Fitting an antibody to a WGR domain

The site on this WGR domain-containing protein from Iodobacter posed a problem of mixed chemistry. Its strands and nearby helices offered oily side chains to cover, but among them lay histidines, charged groups and backbone atoms that are costly to bury without a polar partner. The binder was an antibody Fv, made of heavy (HC) and light (LC) chain variable domains. Every structure and binding outcome here came from prediction, and none was measured.

Target sequence: MAKKLSEEHQQLLDQLQSARCIEWHSIDPSRNRFRFYIIECLPADLFGMLELTIRNGRIGHVSANKPRCLVVVESVQEQVTAMRKECARRLKHGYMPVIVHQ

Starting antibody: VH: EVQLVESGGGLIQPGGSLRLSCSASEFTLSDDFMTWVRQAPGKGLEWVSIIYPYGDTQYADSVKGRFSISRDDSRNTLYLQMNSLRAEDTAVYYCARINIAKGLPFYYYTIDIWGQGTMVTVSS VL: QSALTQPPSASGSPGQSVTISCTGTRSDVALYSYISWYQQHPGKAPKLIISEDSKRPSGVPARFSGSKSGNRASLTVSGLQTEDEADYYCSSLASATLIWVFGTGTKVTVL

This is the structural model for those sequences.
């Protein structure tokens, strides 16, 4: 079955696979689009659960900056898989990374 | 040739106010992220403020509440209003443009065009 | 204190190589983005000489090269010339809100 992501996007996802947090931008000045998206893998909580959180909004706009839970999983492997899936979604929506925290 | 020219610097006493101007030629200011960077005599570069194409702004903690960045799109001019000036605000102030290069894997942001600077001296 | 630390000075004779380091003091932020380098002659505005860690803008001599590995970036000036005597600053993007960090600066002296 053919994959929907380009070879370039697959290479980027591989480069990002161990990231703790990734900050993304989507820029299109002709449409007044200046968006950010932050994806963060949180460490395990007291119950051993692992959260993946997101923050998104307009670059520099304070009111759009509250983080929210995207998913809670039971293992690091599941968290990494969820992170990769969300990164793939950001690429398909025209986002590119700006800052990568390891 | 793309160019930025600052003006409005000078000698001012502590607590005073001053407005810096930055005129752009050969490009439209409102299409870009614009920034002010300052340099105290004998010191390094310090980021001061940014204005986004859509008009929102951010400031370094050292100037927040005292400085205001703005622009006049009809005059293609960037401003820095500086209030409640202190001796530590003494510096050359540079107006600069942030360039965005789109390339896989990343967006790359650089400060590619700098003005020649205007000197602000805050002294009693 | 800046999040990017550089040696305060470096020197070399004409024809030699000088390497300037730029190290993140808060490794979770400062060098996760790519590094730019700026050259500043006395009394002049800074000039971009390296972007995207290692890319030279048009008109920058090939003797300027940049690299980055981990939490350390380096600028190398090979074949040092008298006009290379200047201050050099690294810079990185510290936040998705486009907050900039400059290194502490390095004065290069040509002996």
């Amino acid at each position: 079955m053919a994959k929907k992501l380009s070879e370039e996007h697959q290479q980027l996802l591989d480069q990002l696979q161990s990231a703790r947090c990734i900050e993304w931008h989507s820029i299109d000045p002709s449409r007044n689009r200046f968006r950010f998206y932050i994806i963060e893998c949180l460490p395990a909580d007291l119950f051993g659960m692992l959260e993946l959180t997101i923050r998104n909004g307009r670059i520099g706009h304070v009111s759009a900056n509250k983080p929210r839970c995207l998913v809670v999983v039971e293992s690091v492997q599941e968290q990494v898989t969820a992170m990769r899936k969300e990164c793939a979604r950001r690429l398909k929506h025209g986002y590119m990374p700006v800052i990568v925290h390891q | 040739e793309v160019q930025l020219v600052e003006s409005g610097g000078g000698l001012i006493q502590p607590g005073g106010s001053l407005r810096l101007s930055c005129s752009a030629s050969e490009f439209t200011l409102s299409d870009d992220f614009m920034t002010w960077v300052r340099q105290a005599p004998g010191k390094g570069l310090e980021w001061v403020s940014i204005i986004y194409p859509y008009g929102d702004t951010q400031y370094a903690d050292s100037v927040k509440g005292r400085f205001s960045i703005s622009r006049d799109d009809s005059r293609n001019t960037l401003y820095l209003q500086m209030n409640s000036l202190r001796a530590e605000d003494t510096a050359v102030y540079y107006c600069a443009r942030i360039n965005i290069a789109k390339g896989l894997p990343f967006y790359y942001y650089t400060i590619d065009i700098w003005g020649q600077g205007t000197m602000v001296t805050v002294s009693s | 204190q800046s999040a990017l630390t550089q040696p305060p000075s470096a020197s070399g004779s004409p024809g030699q190589s000088v390497t300037i380091s730029c190290t993140g003091t808060r490794s979770d932020v400062a060098l996760y983005s790519y590094i730019s380098w700026y050259q500043q002659h006395p009394g002049k505005a800074p000039k971009l000489i390296i972007s995207e860690d290692s890319k030279r803008p048009s008109g920058v001599p090939a003797r300027f090269s940049g690299s980055k590995s981990g939490n350390r970036a380096s600028l190398t000036v090979s074949g040092l010339q008298t006009e290379d005597e200047a201050d050099y600053y690294c810079s990185s993007l510290a936040s998705a809100t486009l907050i900039w960090v400059f290194g502490t600066g390095t004065k290069v002296t040509v002996l």

Numbering runs sequentially along each chain, not by an antibody convention. Antibody residues carry HC or LC, and unlabelled residues are the target's. Each variant was made from, and compared with, the best design so far, called the parent sequence.

The first variant was LC T97I, in CDR-L3, where the threonine only grazed G60. The change was predicted to be harmless. Isoleucine settled against G60, but a glycine offers little surface to bury, which may explain the lack of gain. Threonine stayed.

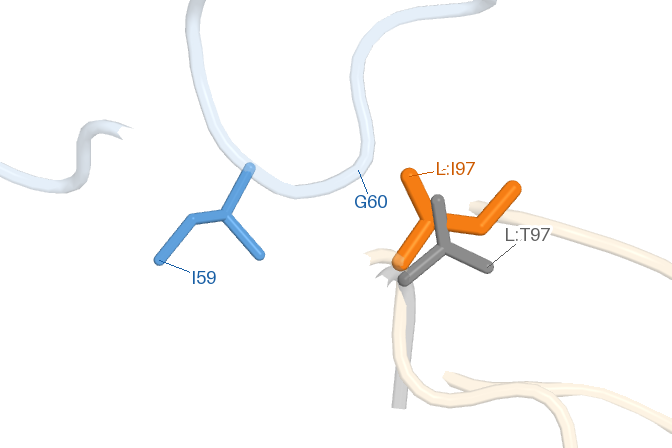
LC T97I near I59 and G60, with the old side chain in gray, the new one in orange and target residues in blue. Throughout, dashed lines are the polar contacts of just the one model drawn; the text goes by what most predictions agree on, which may be fewer bonds.

HC Y52L, in CDR-H2, replaced a tyrosine lying against I59 and G60 in a target loop. This too was predicted to be harmless. Leucine leaned on F34 instead. HC Y54 lost its contact with R58 and its hydrogen bond to the I59 backbone but reached N32, while HC D56 formed a salt bridge with R58. These shifts apparently balanced out, and the tyrosine was retained.

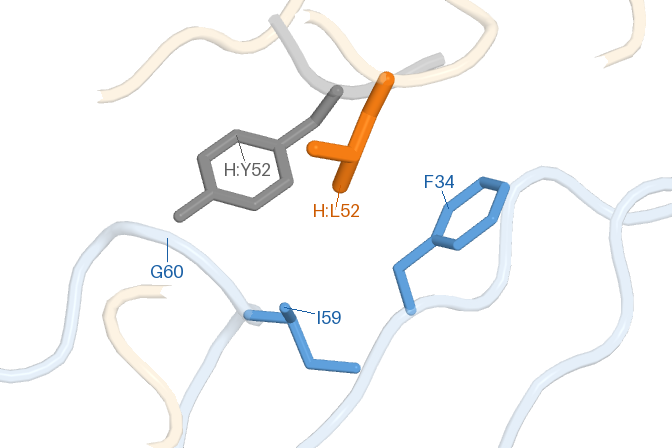
HC Y52L with F34, I59 and G60.

In CDR-H3, HC F106Y added a hydroxyl to a ring that rested on P97, V98 and V100. The predicted effect was neutral, so the parent sequence stood. Tyrosine touched L12, P97 and V100, suggesting that the ring still covered this hydrophobic patch and the hydroxyl added little.

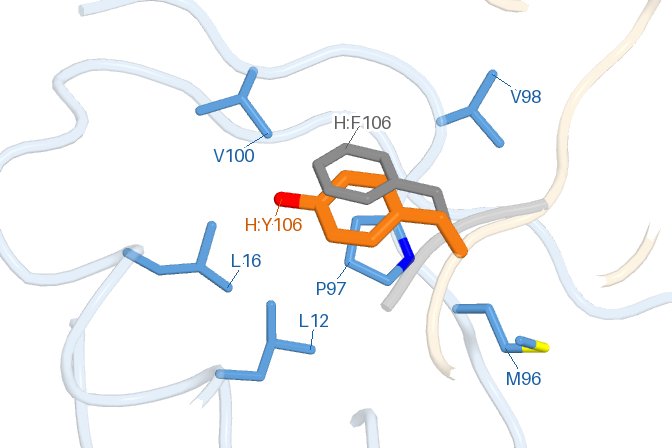
HC F106Y among L12, P97, V98 and V100.

HC L104I altered a leucine in the same loop that contacted E8, H9 and M96. It was predicted to be harmless and was not kept. Isoleucine touched only E8, so the other contacts seemed to be worth little.

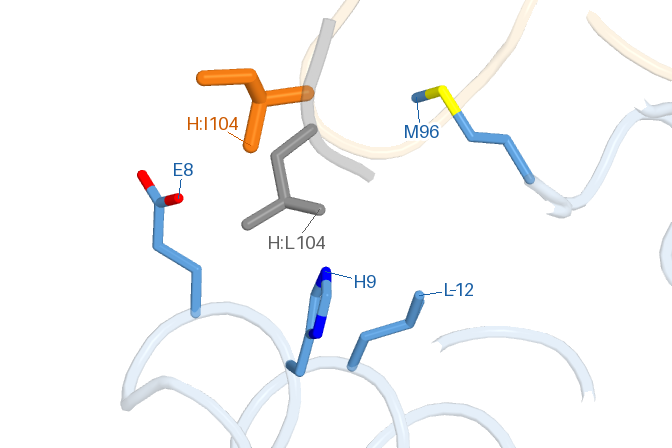
HC L104I beside E8, H9 and M96.

The CDR-H2 aspartate replaced in HC D56Y sat against H61. This change was predicted to be harmful and was discarded. The variant could not be placed on the target with confidence, leaving no reliable contacts to explain the result. A small acidic group may simply suit the neighbouring histidine better than a bulky ring.

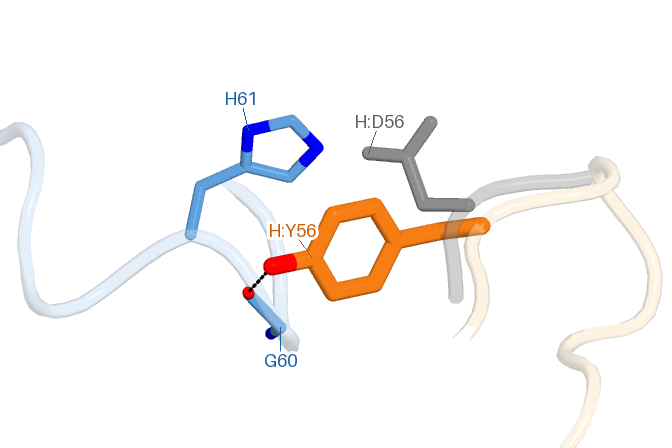
HC D56Y next to G60 and H61.

HC Y107I changed a CDR-H3 tyrosine with broad reach. It touched H25, I27, M96 and V98, hydrogen-bonded to the I27 backbone, and paired its own backbone with that of P97. The change was predicted to be helpful, and the variant became the parent sequence. Isoleucine kept H25, M96 and the backbone bond to P97. HC K102 took over hydrogen bonding to the I27 backbone, and HC L104 left M96. Plausibly a compact, beta-branched residue, which favors an extended backbone, suited this strand-like pairing better than a large ring.

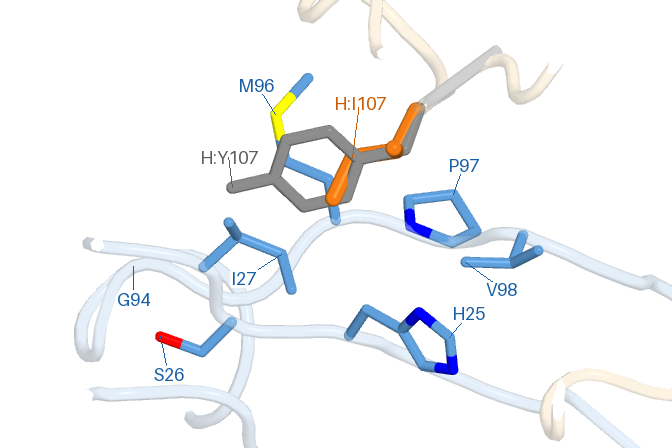
HC Y107I with H25, I27, M96, P97 and V98.

HC P105G exchanged a rigid CDR-H3 proline, which lay on L12, for the most flexible residue. It was predicted to be helpful, and joined HC Y107I in the parent sequence. Glycine merely brushed L12, M96 and P97, while HC K102 lost its bond to I27 and HC L104 lost E8. These losses do not explain a gain, but a freer backbone may have let the neighbouring residues seat better.

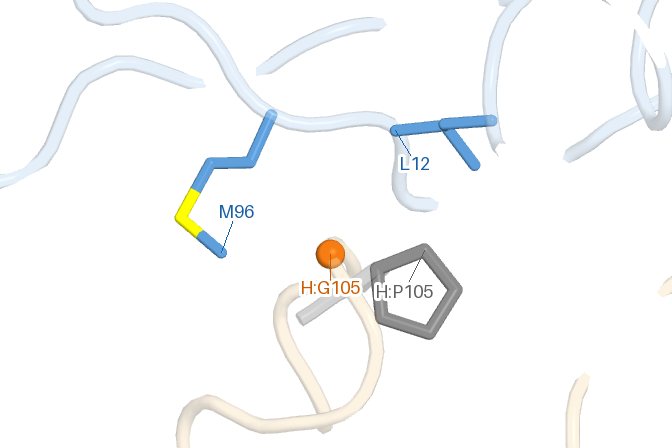
HC P105G near L12 and M96.

HC I107P replaced the isoleucine that touched H25 and M96 and bonded to the P97 backbone. It was predicted to be severely harmful and was dropped. Proline held on to M96 alone, and elsewhere HC D56 lost H61 and HC K102 lost M96. Proline has no backbone NH to donate to the P97 carbonyl. Tyrosine and isoleucine had both made that bond, so its loss was a likely cause.

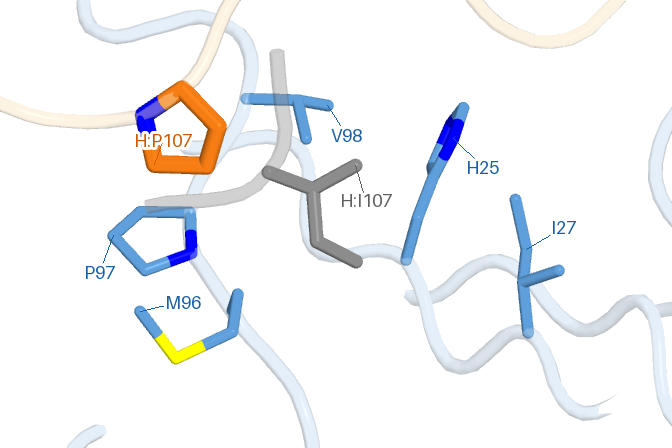
HC I107P with H25, M96 and P97.

Back in CDR-L3, LC L98I changed a leucine that scarcely reached H25. The prediction was that it was harmless. Isoleucine found I59, but trading a marginal contact for this one apparently brought no net benefit, and leucine remained.

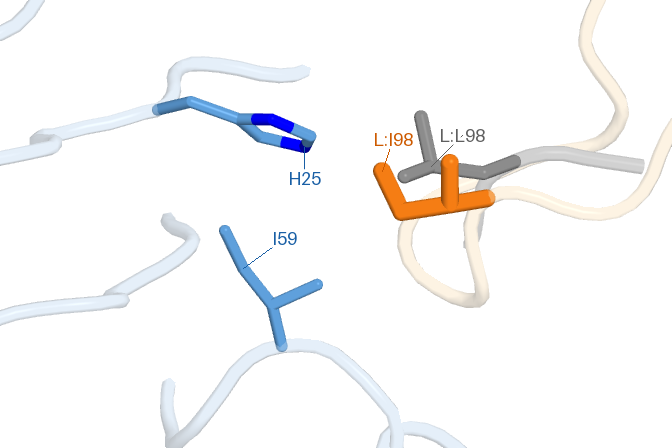
LC L98I with H25 and I59.

LC Y32F removed the hydroxyl from a CDR-L1 tyrosine resting on V100. It was predicted to make no real difference and was not adopted. Phenylalanine kept V100 and also touched Q102, the target's terminal residue, so the hydroxyl appeared dispensable.

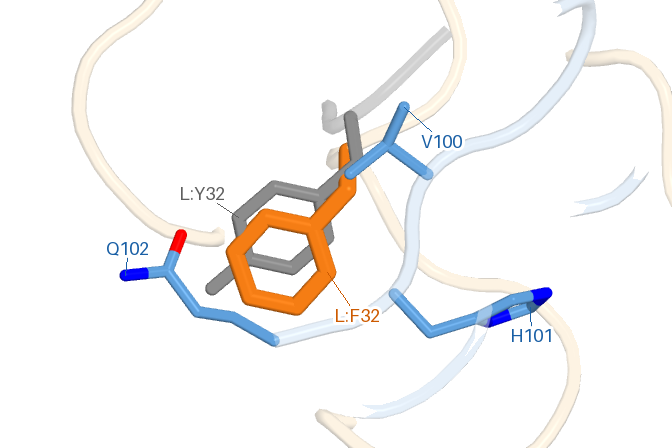
LC Y32F beside V100, H101 and Q102.

LC L93Y put a larger, aromatic side chain where a CDR-L3 leucine met I99. The change was predicted to be harmless, leaving the parent sequence as it was. Tyrosine lost I99 and only skimmed V98, and LC A96 stopped packing against E23. New heavy-chain contacts, including a salt bridge from HC D56 to R58, may have compensated.

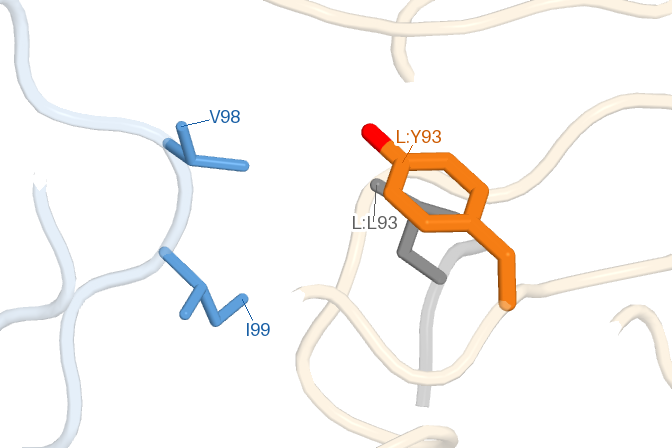
LC L93Y near V98 and I99.

HC F106I replaced the phenylalanine that, in the current parent sequence, spanned L12, P97 and V100. This was predicted to be very harmful, and phenylalanine stayed. Isoleucine kept L12 and P97 but missed V100, and gains elsewhere, such as HC I107 meeting V98, did not make up the difference. Since tyrosine had been tolerated in an earlier parent sequence, the patch probably needed the length and flat face of a ring.

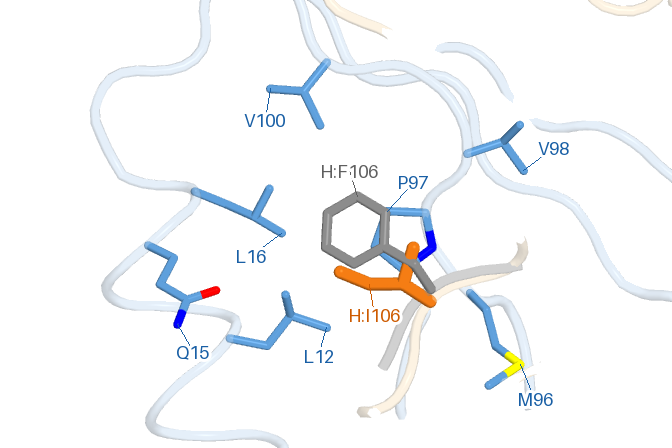
HC F106I among L12, P97 and V100.

HC Y52N put a small polar amide in place of the tyrosine on I59 and G60. It was predicted to be strongly harmful and was rejected. Asparagine made only faint contact with F34 and I59. HC Y54 shifted from R58 and I59 toward P29 and N32, and HC Q58 lost its hydrogen bond to the G60 backbone. The tolerated leucine had displaced HC Y54 too, so the likelier problem was the loss of hydrophobic bulk at HC position 52.

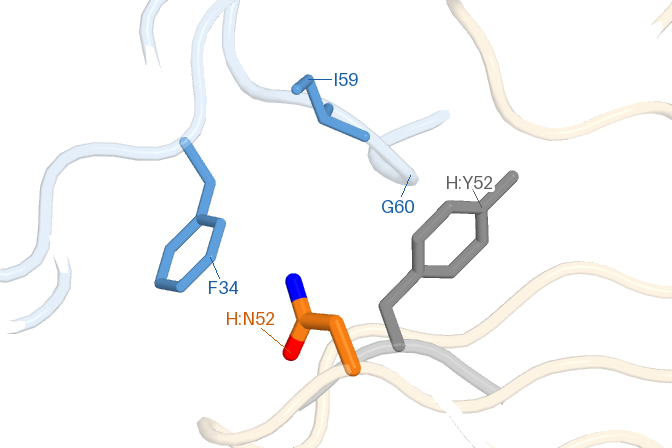
HC Y52N with F34, I59 and G60.

HC F106V returned to the ring bridging L12, P97 and V100. Valine was predicted to be highly harmful and was not carried forward. It reached only P97. As with isoleucine, a short branched side chain seemed unable to span the patch, despite being hydrophobic.

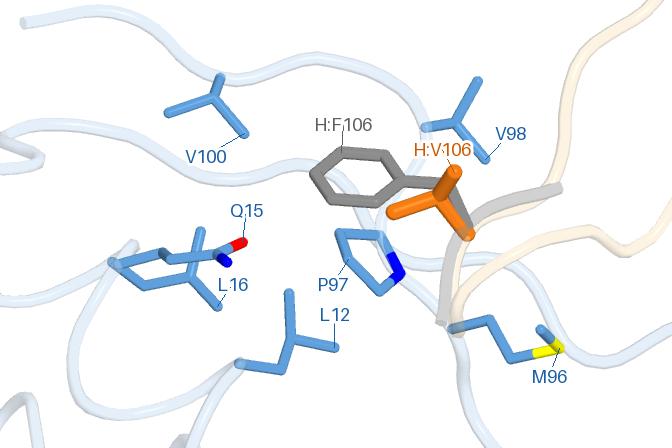
HC F106V among L12, P97 and V100.

LC Y32N replaced the CDR-L1 tyrosine on V100 with asparagine. The change was predicted to be harmless, and the parent sequence was unchanged. Side-chain packing gave way to a backbone-to-backbone hydrogen bond with V100, which may have offset the missing ring.

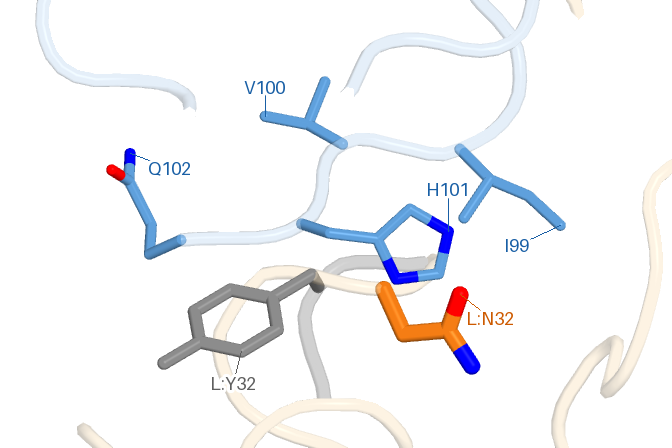
LC Y32N beside I99, V100 and H101.

The best design overall carried HC P105G/Y107I, each of which had helped when introduced. It was predicted to be far better than the starting antibody, and its interface was modelled with confidence.

Final antibody: VH: EVQLVESGGGLIQPGGSLRLSCSASEFTLSDDFMTWVRQAPGKGLEWVSIIYPYGDTQYADSVKGRFSISRDDSRNTLYLQMNSLRAEDTAVYYCARINIAKGLGFIYYTIDIWGQGTMVTVSS VL: QSALTQPPSASGSPGQSVTISCTGTRSDVALYSYISWYQQHPGKAPKLIISEDSKRPSGVPARFSGSKSGNRASLTVSGLQTEDEADYYCSSLASATLIWVFGTGTKVTVL

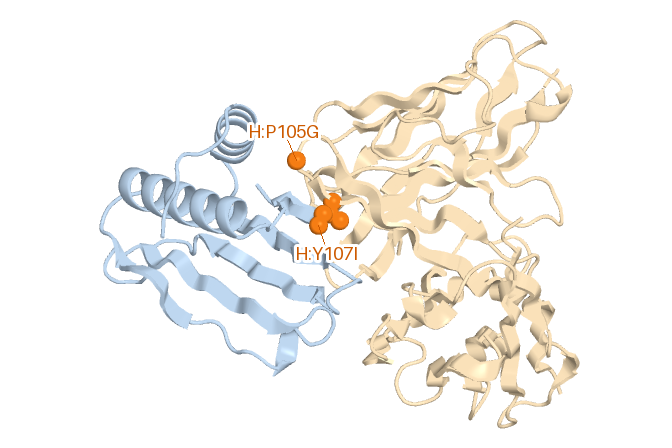
The final complex, with the target in pale blue, the antibody in pale orange and the side chains that differ from the start as orange spheres.

Taken together, the predictions favored a CDR-H3 fitted along the target's M96 to V100 strand. HC position 106 needed an aromatic ring across L12, P97 and V100. HC position 107 did best with isoleucine against H25 and M96 and a backbone NH available to P97, and HC position 105 preferred glycine to proline. In CDR-H2, the predictions favored tyrosine or leucine at HC position 52, near F34 and I59, and aspartate at HC position 56, beside H61. HC F33, HC P53 and HC Y54 covered F34, while HC Y109 and LC A96 hydrogen-bonded to H25, though none of these was varied. HC position 104 and LC positions 32, 93, 97 and 98 accepted the changes tried without gain. The predictions argued against short branched side chains at HC 106, proline at HC 107, a small polar residue at HC 52 and a bulky ring at HC 56.